The target is a glycosyltransferase subfamily 4-like N-terminal domain-containing protein from Lactobacillus.

Target sequence: MKKLLVVAKSLGGGGSEVALIEFLNHLDRSKYDVTLLLLDNDTEYSYRLKKEIKIEYIKFDNNFYRSLASMYALPGKIIKKIKLNKYLPIYNLLAEHSRMPSLPYYDIAIDFYGYGAFTTAFLALNVRARKKAVWLHDERMPWIRNVEQYFGNYDRIFGVSKAIKDTFNDMYPKYKEKSDVFYNVIDVPDLKLKCNTKC

Starting nanobody, numbered sequentially along the chain: QVQLVESGGGLVQAGGSLRLSCAASGFTLDDATMRWYRQAPGKEREWVAAIILFIDFTYYADSVKGRFTISRDNAKNTVYLQMNSLKPEDTAVYYCNVRLYRGRTGSYYYWGQGTQVTVSA

Predicted structure:
Amino acid sequence: MKKLLVVAKSLGGGGSEVALIEFLNHLDRSKYDVTLLLLDNDTEYSYRLKKEIKIEYIKFDNNFYRSLASMYALPGKIIKKIKLNKYLPIYNLLAEHSRMPSLPYYDIAIDFYGYGAFTTAFLALNVRARKKAVWLHDERMPWIRNVEQYFGNYDRIFGVSKAIKDTFNDMYPKYKEKSDVFYNVIDVPDLKLKCNTKC
Amino acid sequence: QVQLVESGGGLVQAGGSLRLSCAASGFTLDDATMRWYRQAPGKEREWVAAIILFIDFTYYADSVKGRFTISRDNAKNTVYLQMNSLKPEDTAVYYCNVRLYRGRTGSYYYWGQGTQVTVSA
């Protein structure tokens, strides 16, 4: 049975968390020993999991680093407006002050929260796995530059649509040979309605 | 040397079933994405089904969803396409395609020769 780690921000409410839950519910548990590693403990949607899953949390040296990592897990404009990234590799600093709750070796590790958040850096630097993937869920990816230095640590870069994969390949042509499409499991009619604003 | 050999095509009546095989040699199935395509006469090649072997995840084109099933047998290094409830519009040459990943820096595409599926009314 292969050891699978899935890393995400939370199981709170939202489209990415629904997609994560549907992915986890679709996994063949006879093939995969699944651990879900979360950045924060908002688990509002955990009742939607159809099978028990091992849930663990990223450990930080203190609450200051945990709070900082949670702030940098927010998608969007706040991180871009804070010019700290220009002068300091903040995700490397956060990784140095964080760790796995245990030290297992995994066969596969997937960063499901591909919005340019700290989880991408954490999986790249702090997780021991034979194969690593990041799974991009946001078509525009305005925060992706926060994590571009870590793409070399990944064996696969998945986009939930062709549009996302193509956008990634245009931005990062040197990694196009390891990018591919991996559609969400989620009910296609609902996703198509959401994607019409942009996919 | 990587090779793909399709088999299992043939003539079948509407409502019938066929199982296509794509036998692979020269690589392990763990580091690939395998896709089935089909091409009817006078039409462009269209995607049918895929399996992402990284995590054993499958998905299908809308036109075949619920009727076709993709699966694999690692011991035989083979991917299957089970086609049920066949319709005359499923008549085509079916191709398997593999995208083989080499570590973190490259990938290669390989195509089989194709196998004919003909569905009579």

All structures here are predicted, and every verdict on binding is computed from them rather than measured.

What happens when the binder's CDR3 takes Y101L and S107I together? Computed binding goes down. Y101 lies against target R156 and K178 and hydrogen bonds to D180, while binder S107 hydrogen bonds to target E177. The aliphatic replacements cannot form side-chain hydrogen bonds, which may be why the variant has no reliable placement. The starting design remains the current lead.

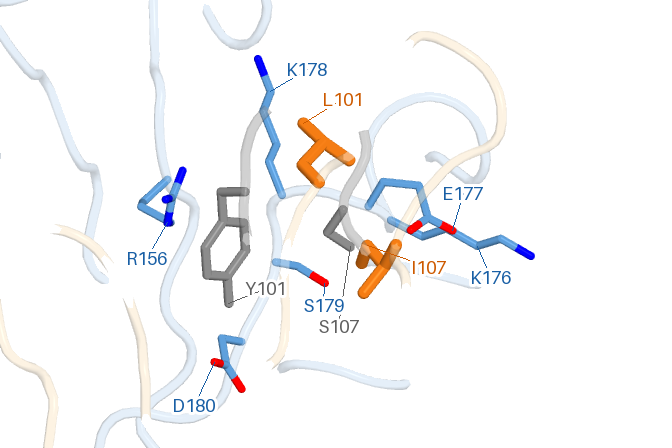
Y101L and S107I near target R156, E177, K178 and D180, with old side chains gray, new ones orange and target residues blue. In every panel, a dashed line is a polar contact in that particular model; the text counts only contacts that most of the models share.

How does Y101E fare by itself? It is predicted to be helpful and becomes the current lead. The binder shifts, and the glutamate forms a salt bridge with target K165 and a hydrogen bond to N169. Binder D30 gains a salt bridge to target K131, although binder R35 loses its own to target D180. The gain may reflect the whole rearrangement as much as the new charge.

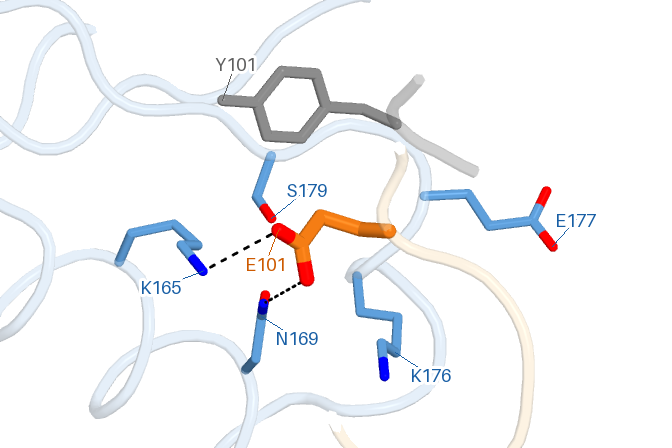
Y101E beside target K165, N169 and K176.

What about F57Y in CDR2 with R99K in CDR3? The pair is predicted to be harmful. Binder F57 sits among target F23, H26, L27, F182 and V185, a largely hydrophobic patch. Tyrosine adds a hydrogen bond to the F23 backbone but loses V185, while the lysine gives up arginine's salt bridge to target D180. Either mutation could be responsible, and neither is kept.

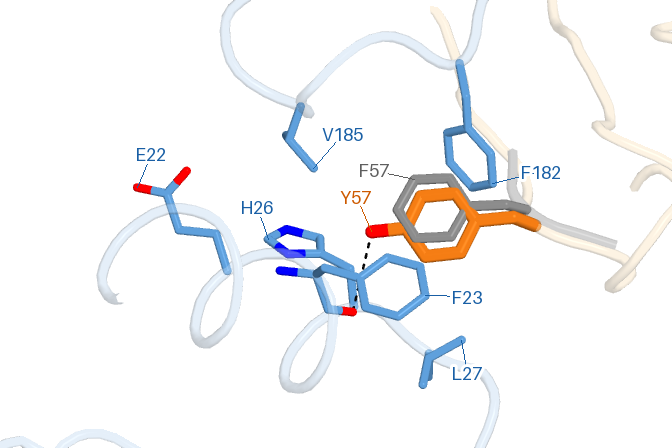
F57Y among target F23, H26, L27, F182 and V185.

Suppose F57Y comes with T105L instead? Computed binding goes down here too. The tyrosine retains the ring's neighbors and bonds to the backbone of target F23, while CDR3 position 105 goes from grazing target K176 to having no lasting contact. Binder G106 also loses a backbone hydrogen bond to K176. An added hydrogen bond does not guarantee a better design.

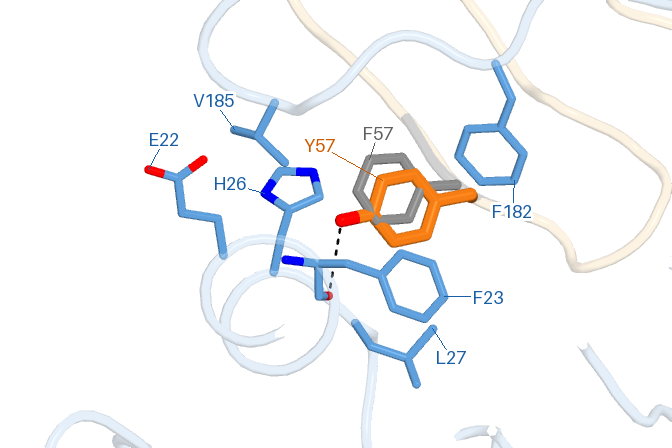
F57Y with target F23, H26 and F182 around it.

Can leucine take the ring's place, as F57L? This trial sends computed binding sharply down, and the complex becomes uncertain. Leucine is hydrophobic but smaller and not flat, so it probably cannot cover the target patch from F23 to V185 as phenylalanine does.

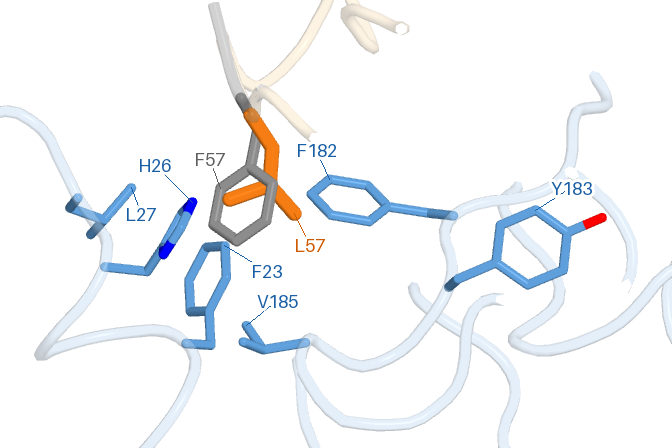
F57L facing target F23, L27, F182 and V185.

What do E101F and R102L do to CDR3? Computed binding goes up, and both enter the current lead. The binder shifts again: position 101 leaves target K165 and rests against R156, K178 and D180, much where the original tyrosine lay. Binder R35 regains its salt bridge to target D180, and binder D31 forms one with target R156. R102 only brushed target K176, and L102 has no regular partner. The ring plausibly suits the long aliphatic stems of arginine and lysine, but the trial does not separate the two mutations.

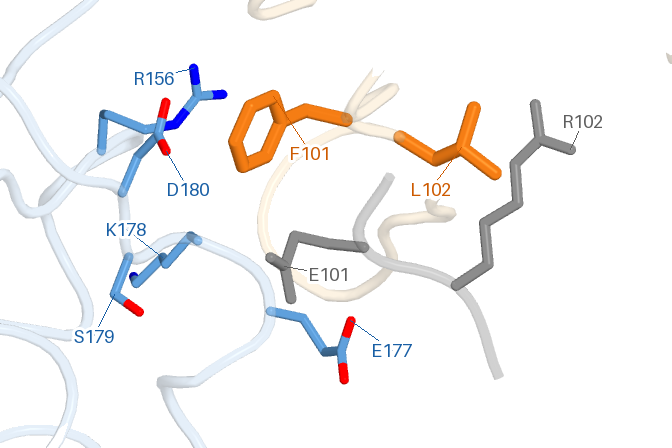
E101F and R102L near target R156, K178 and D180.

How does F57Y behave alone, on this lead? It is predicted to be very harmful, leaving no dependable docking arrangement. With just a hydroxyl added, the likely inference is that the target pocket around F23, L27 and F182 accommodates that bulk and polarity poorly, even though earlier models found it a hydrogen bond.

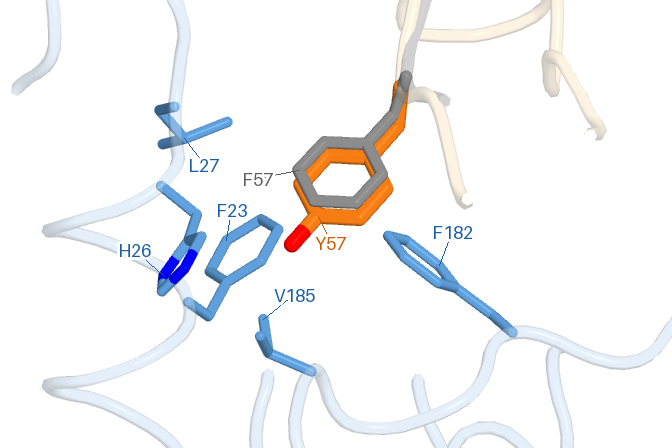
F57Y against target F23, H26, L27 and F182.

What follows from F57I with G103Y? Computed binding goes down steeply, and the prediction cannot settle on a complex. Isoleucine removes the ring from the target's F23 and F182 patch, while tyrosine adds bulk to CDR3 where glycine just skims target R156. The result fits a need for phenylalanine at 57, though G103Y may contribute.

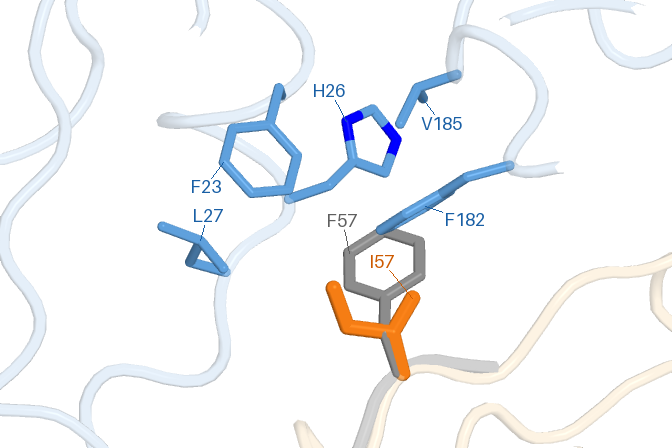
F57I beside target F23, L27, F182 and V185.

And R99K on its own? It is predicted to be harmless, with essentially no change, and is not adopted. Lysine keeps the hydrogen bond to the backbone of target S179, loses the one to K176, and remains near the like charge of target K165. Arginine's extra bond apparently matters little in this arrangement.

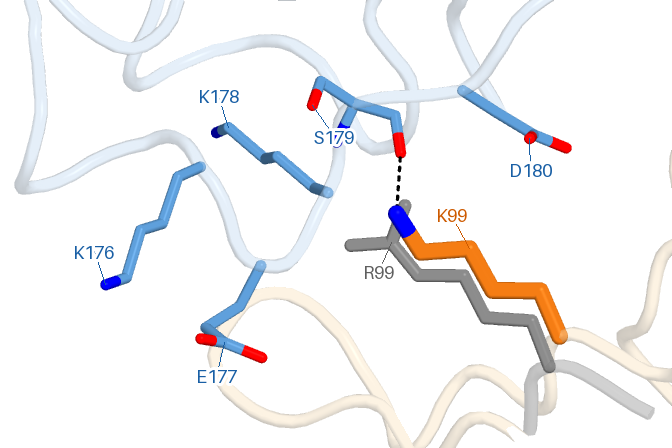
R99K near target K176, S179 and D180.

What does a positive charge do in the form of F57R? Computed binding goes far down, with no trustworthy placement. Arginine replaces the ring amid target F23, L27, F182 and V185, where shedding water from a charged group is likely to be costly.

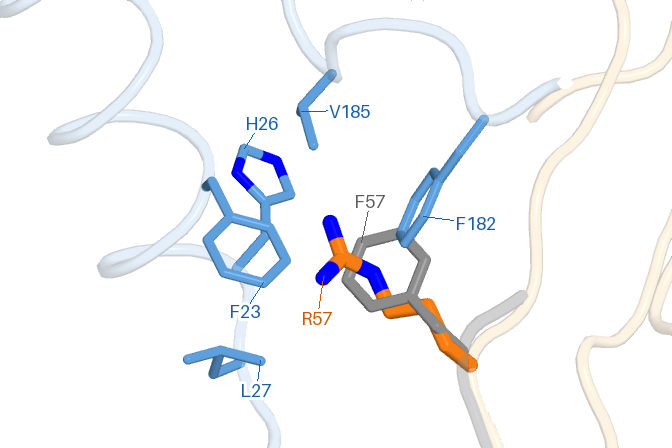
F57R among target F23, H26, L27, F182 and V185.

What if R99K is joined by Y109E, also in CDR3? The combination is predicted to be helpful and becomes the current lead. K99 behaves as before, and position 109 goes from a faint touch on target K165 to no persistent contact. Elsewhere, binder Y59 gains a hydrogen bond to the backbone of target Y183, and binder I55 trades packing on target L4 and Y32 for I108. Since R99K alone was neutral, Y109E or the pairing seems responsible, but direct contacts do not explain how.

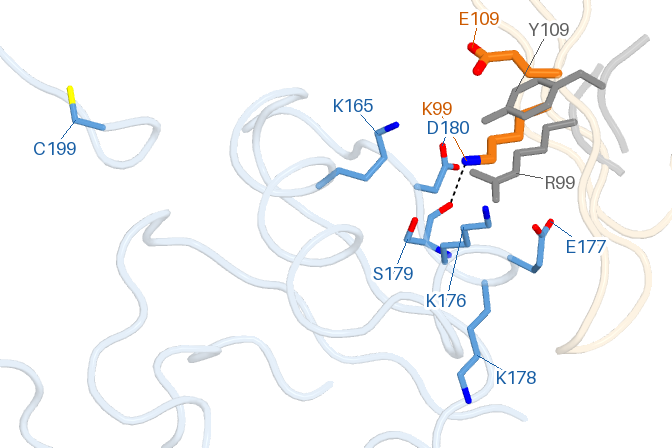
R99K and Y109E with target K165, K176, S179 and D180.

How do the conservative mutations Y59F and S107T turn out? Together they are predicted to be strongly harmful, and the binder's position becomes unclear. In CDR2, Y59 packs against target F182 and Y183, and phenylalanine lacks its hydrogen-bonding hydroxyl. Threonine keeps a hydroxyl at 107, but its methyl might disturb the close bonding to target E177. Either could account for the loss.

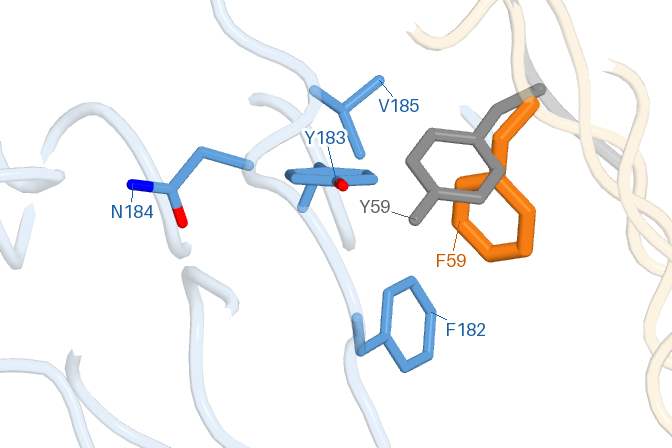
Y59F next to target F182 and Y183.

What is the effect of D31N in CDR1? Computed binding goes down markedly, and no convincing complex emerges. Binder D31 forms a salt bridge with target R156. Asparagine has nearly the same shape without the charge, which suggests that the charge itself matters.

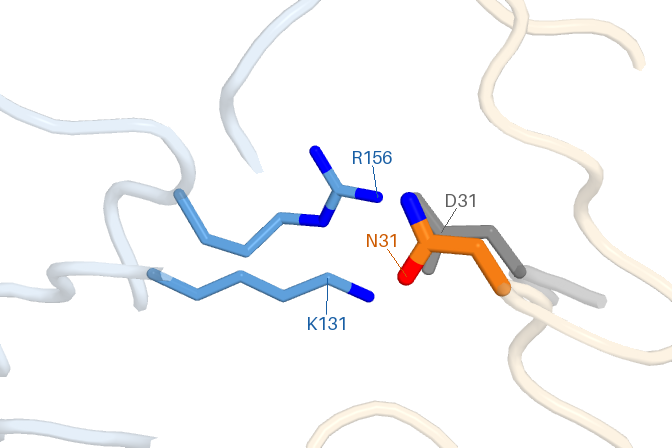
D31N near target K131 and R156.

What comes of I55S in CDR2? The mutation is predicted to be very harmful, with the binder no longer reliably placed. I55 nestles among target F23, I108, I110 and F182, and its backbone hydrogen bonds to target Y32. Small, polar serine would probably leave this greasy hollow underfilled.

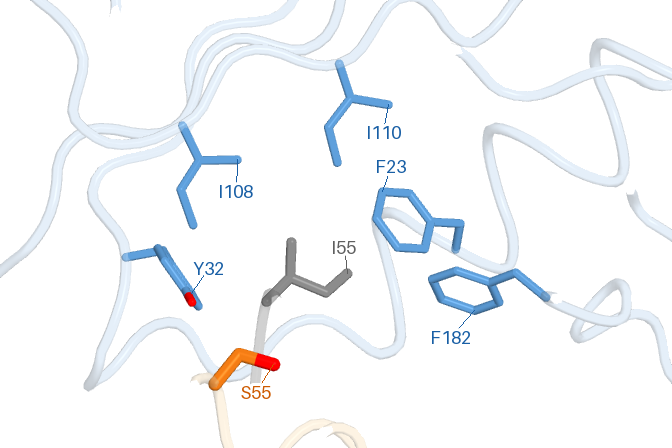
I55S among target F23, Y32, I108, I110 and F182.

How does CDR1 respond to D31E with T33L? Computed binding goes down by a wide margin, and the docking is uncertain. Glutamate keeps the charge that pairs with target R156 but carries it farther out, while leucine cannot reproduce binder T33's hydrogen bond to target D180. This trial cannot show whether glutamate alone would be tolerated.

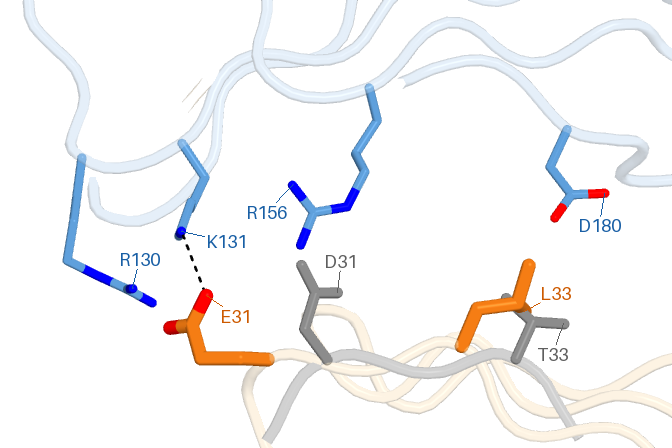
D31E and T33L near target R156 and D180.

What about L100V and R104K in CDR3? They are predicted to be harmless, leaving the current lead in place. Position 100 has no stable target contact either way. Binder R104 forms a salt bridge with target D155 and bonds to the backbone of G152, and lysine keeps neither. Those interactions may be offset by the nearby like charge of target K178, or their loss by binder Y37's new hydrogen bond to target Y183. A salt bridge in a model need not be essential.

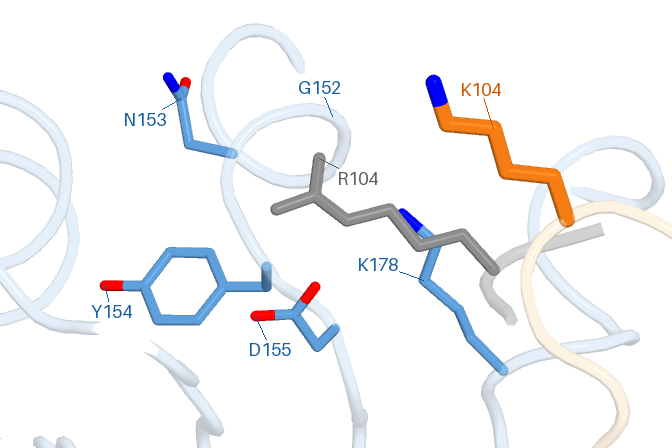
R104K near target G152, D155 and K178.

Where do D31W and T105K lead? Computed binding goes down heavily, without a credible bound arrangement. Tryptophan removes the charge facing target R156 and adds bulk, while binder T105 had only glancing contact with target E177. The result agrees with D31N, although the lysine's share is unknown.

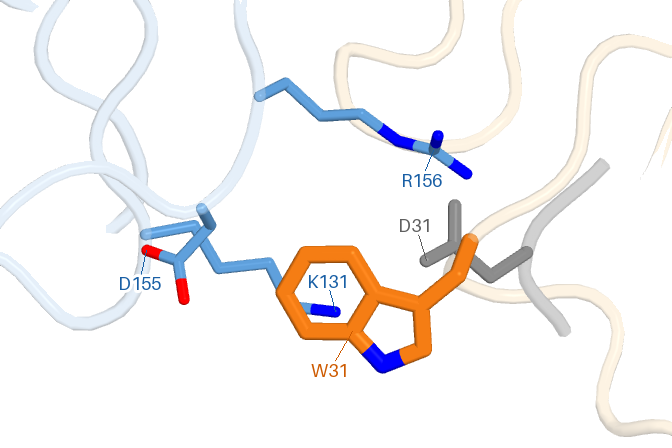
D31W beside target K131, D155 and R156.

What happens with F101I and G103R? The pair is predicted to be severely harmful, and the complex is poorly defined. Isoleucine removes the flat ring lying on target R156, K178, S179 and D180, and arginine at 103 brings a positive charge toward R156. Lost packing and repulsion are both plausible causes.

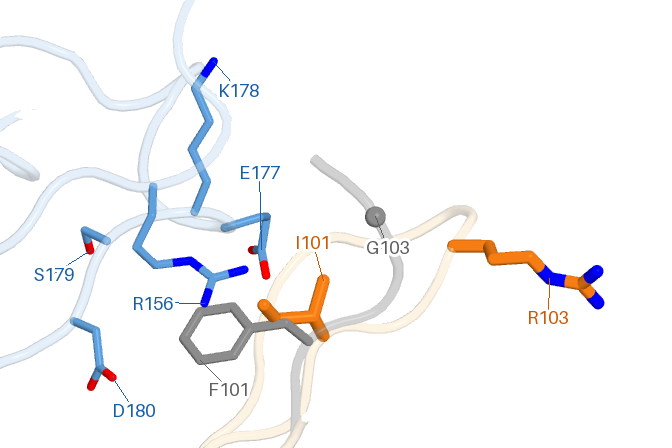
F101I and G103R near target R156, K178 and D180.

The best design is therefore the current lead, carrying R99K, Y101F, R102L and Y109E relative to the start. Its computed binding is far better than the starting design's, and its interface is predicted with confidence.

Final sequence: QVQLVESGGGLVQAGGSLRLSCAASGFTLDDATMRWYRQAPGKEREWVAAIILFIDFTYYADSVKGRFTISRDNAKNTVYLQMNSLKPEDTAVYYCNVKLFLGRTGSYEYWGQGTQVTVSA

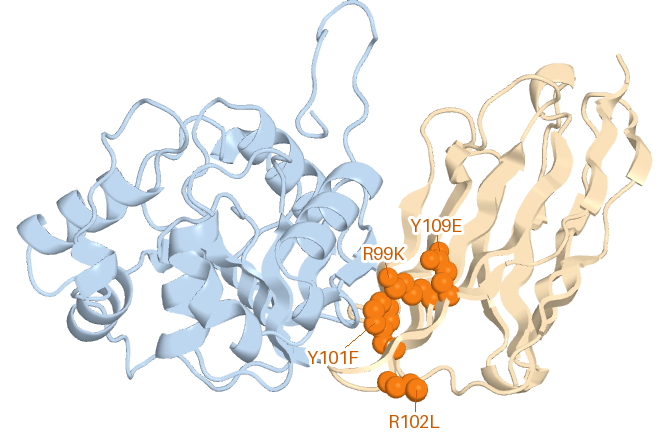
The whole final complex, with the target pale blue, the binder pale orange and side chains that differ from the start as orange spheres.

The predictions favor a hydrophobic CDR2 bordered by well-placed polar groups. Binder position 57 prefers phenylalanine against target F23, H26, L27, F182 and V185, and position 55 a bulky hydrophobic side chain against target I108 and I110. Binder I52 and F54, never varied, extend this packing over target F158. In CDR1, the models favor aspartate at 31 facing target R156, with binder T33 and R35 engaging target D180.

Phenylalanine at binder 101, tyrosine at 59 and serine at 107 also appear worth keeping, though that evidence comes from paired mutations. Binder positions 99, 100 and 104 accept conservative substitutions. The predictions argue against aliphatic, charged or hydroxyl-bearing replacements at binder 57, a small polar residue at 55, and loss of the negative charge at 31.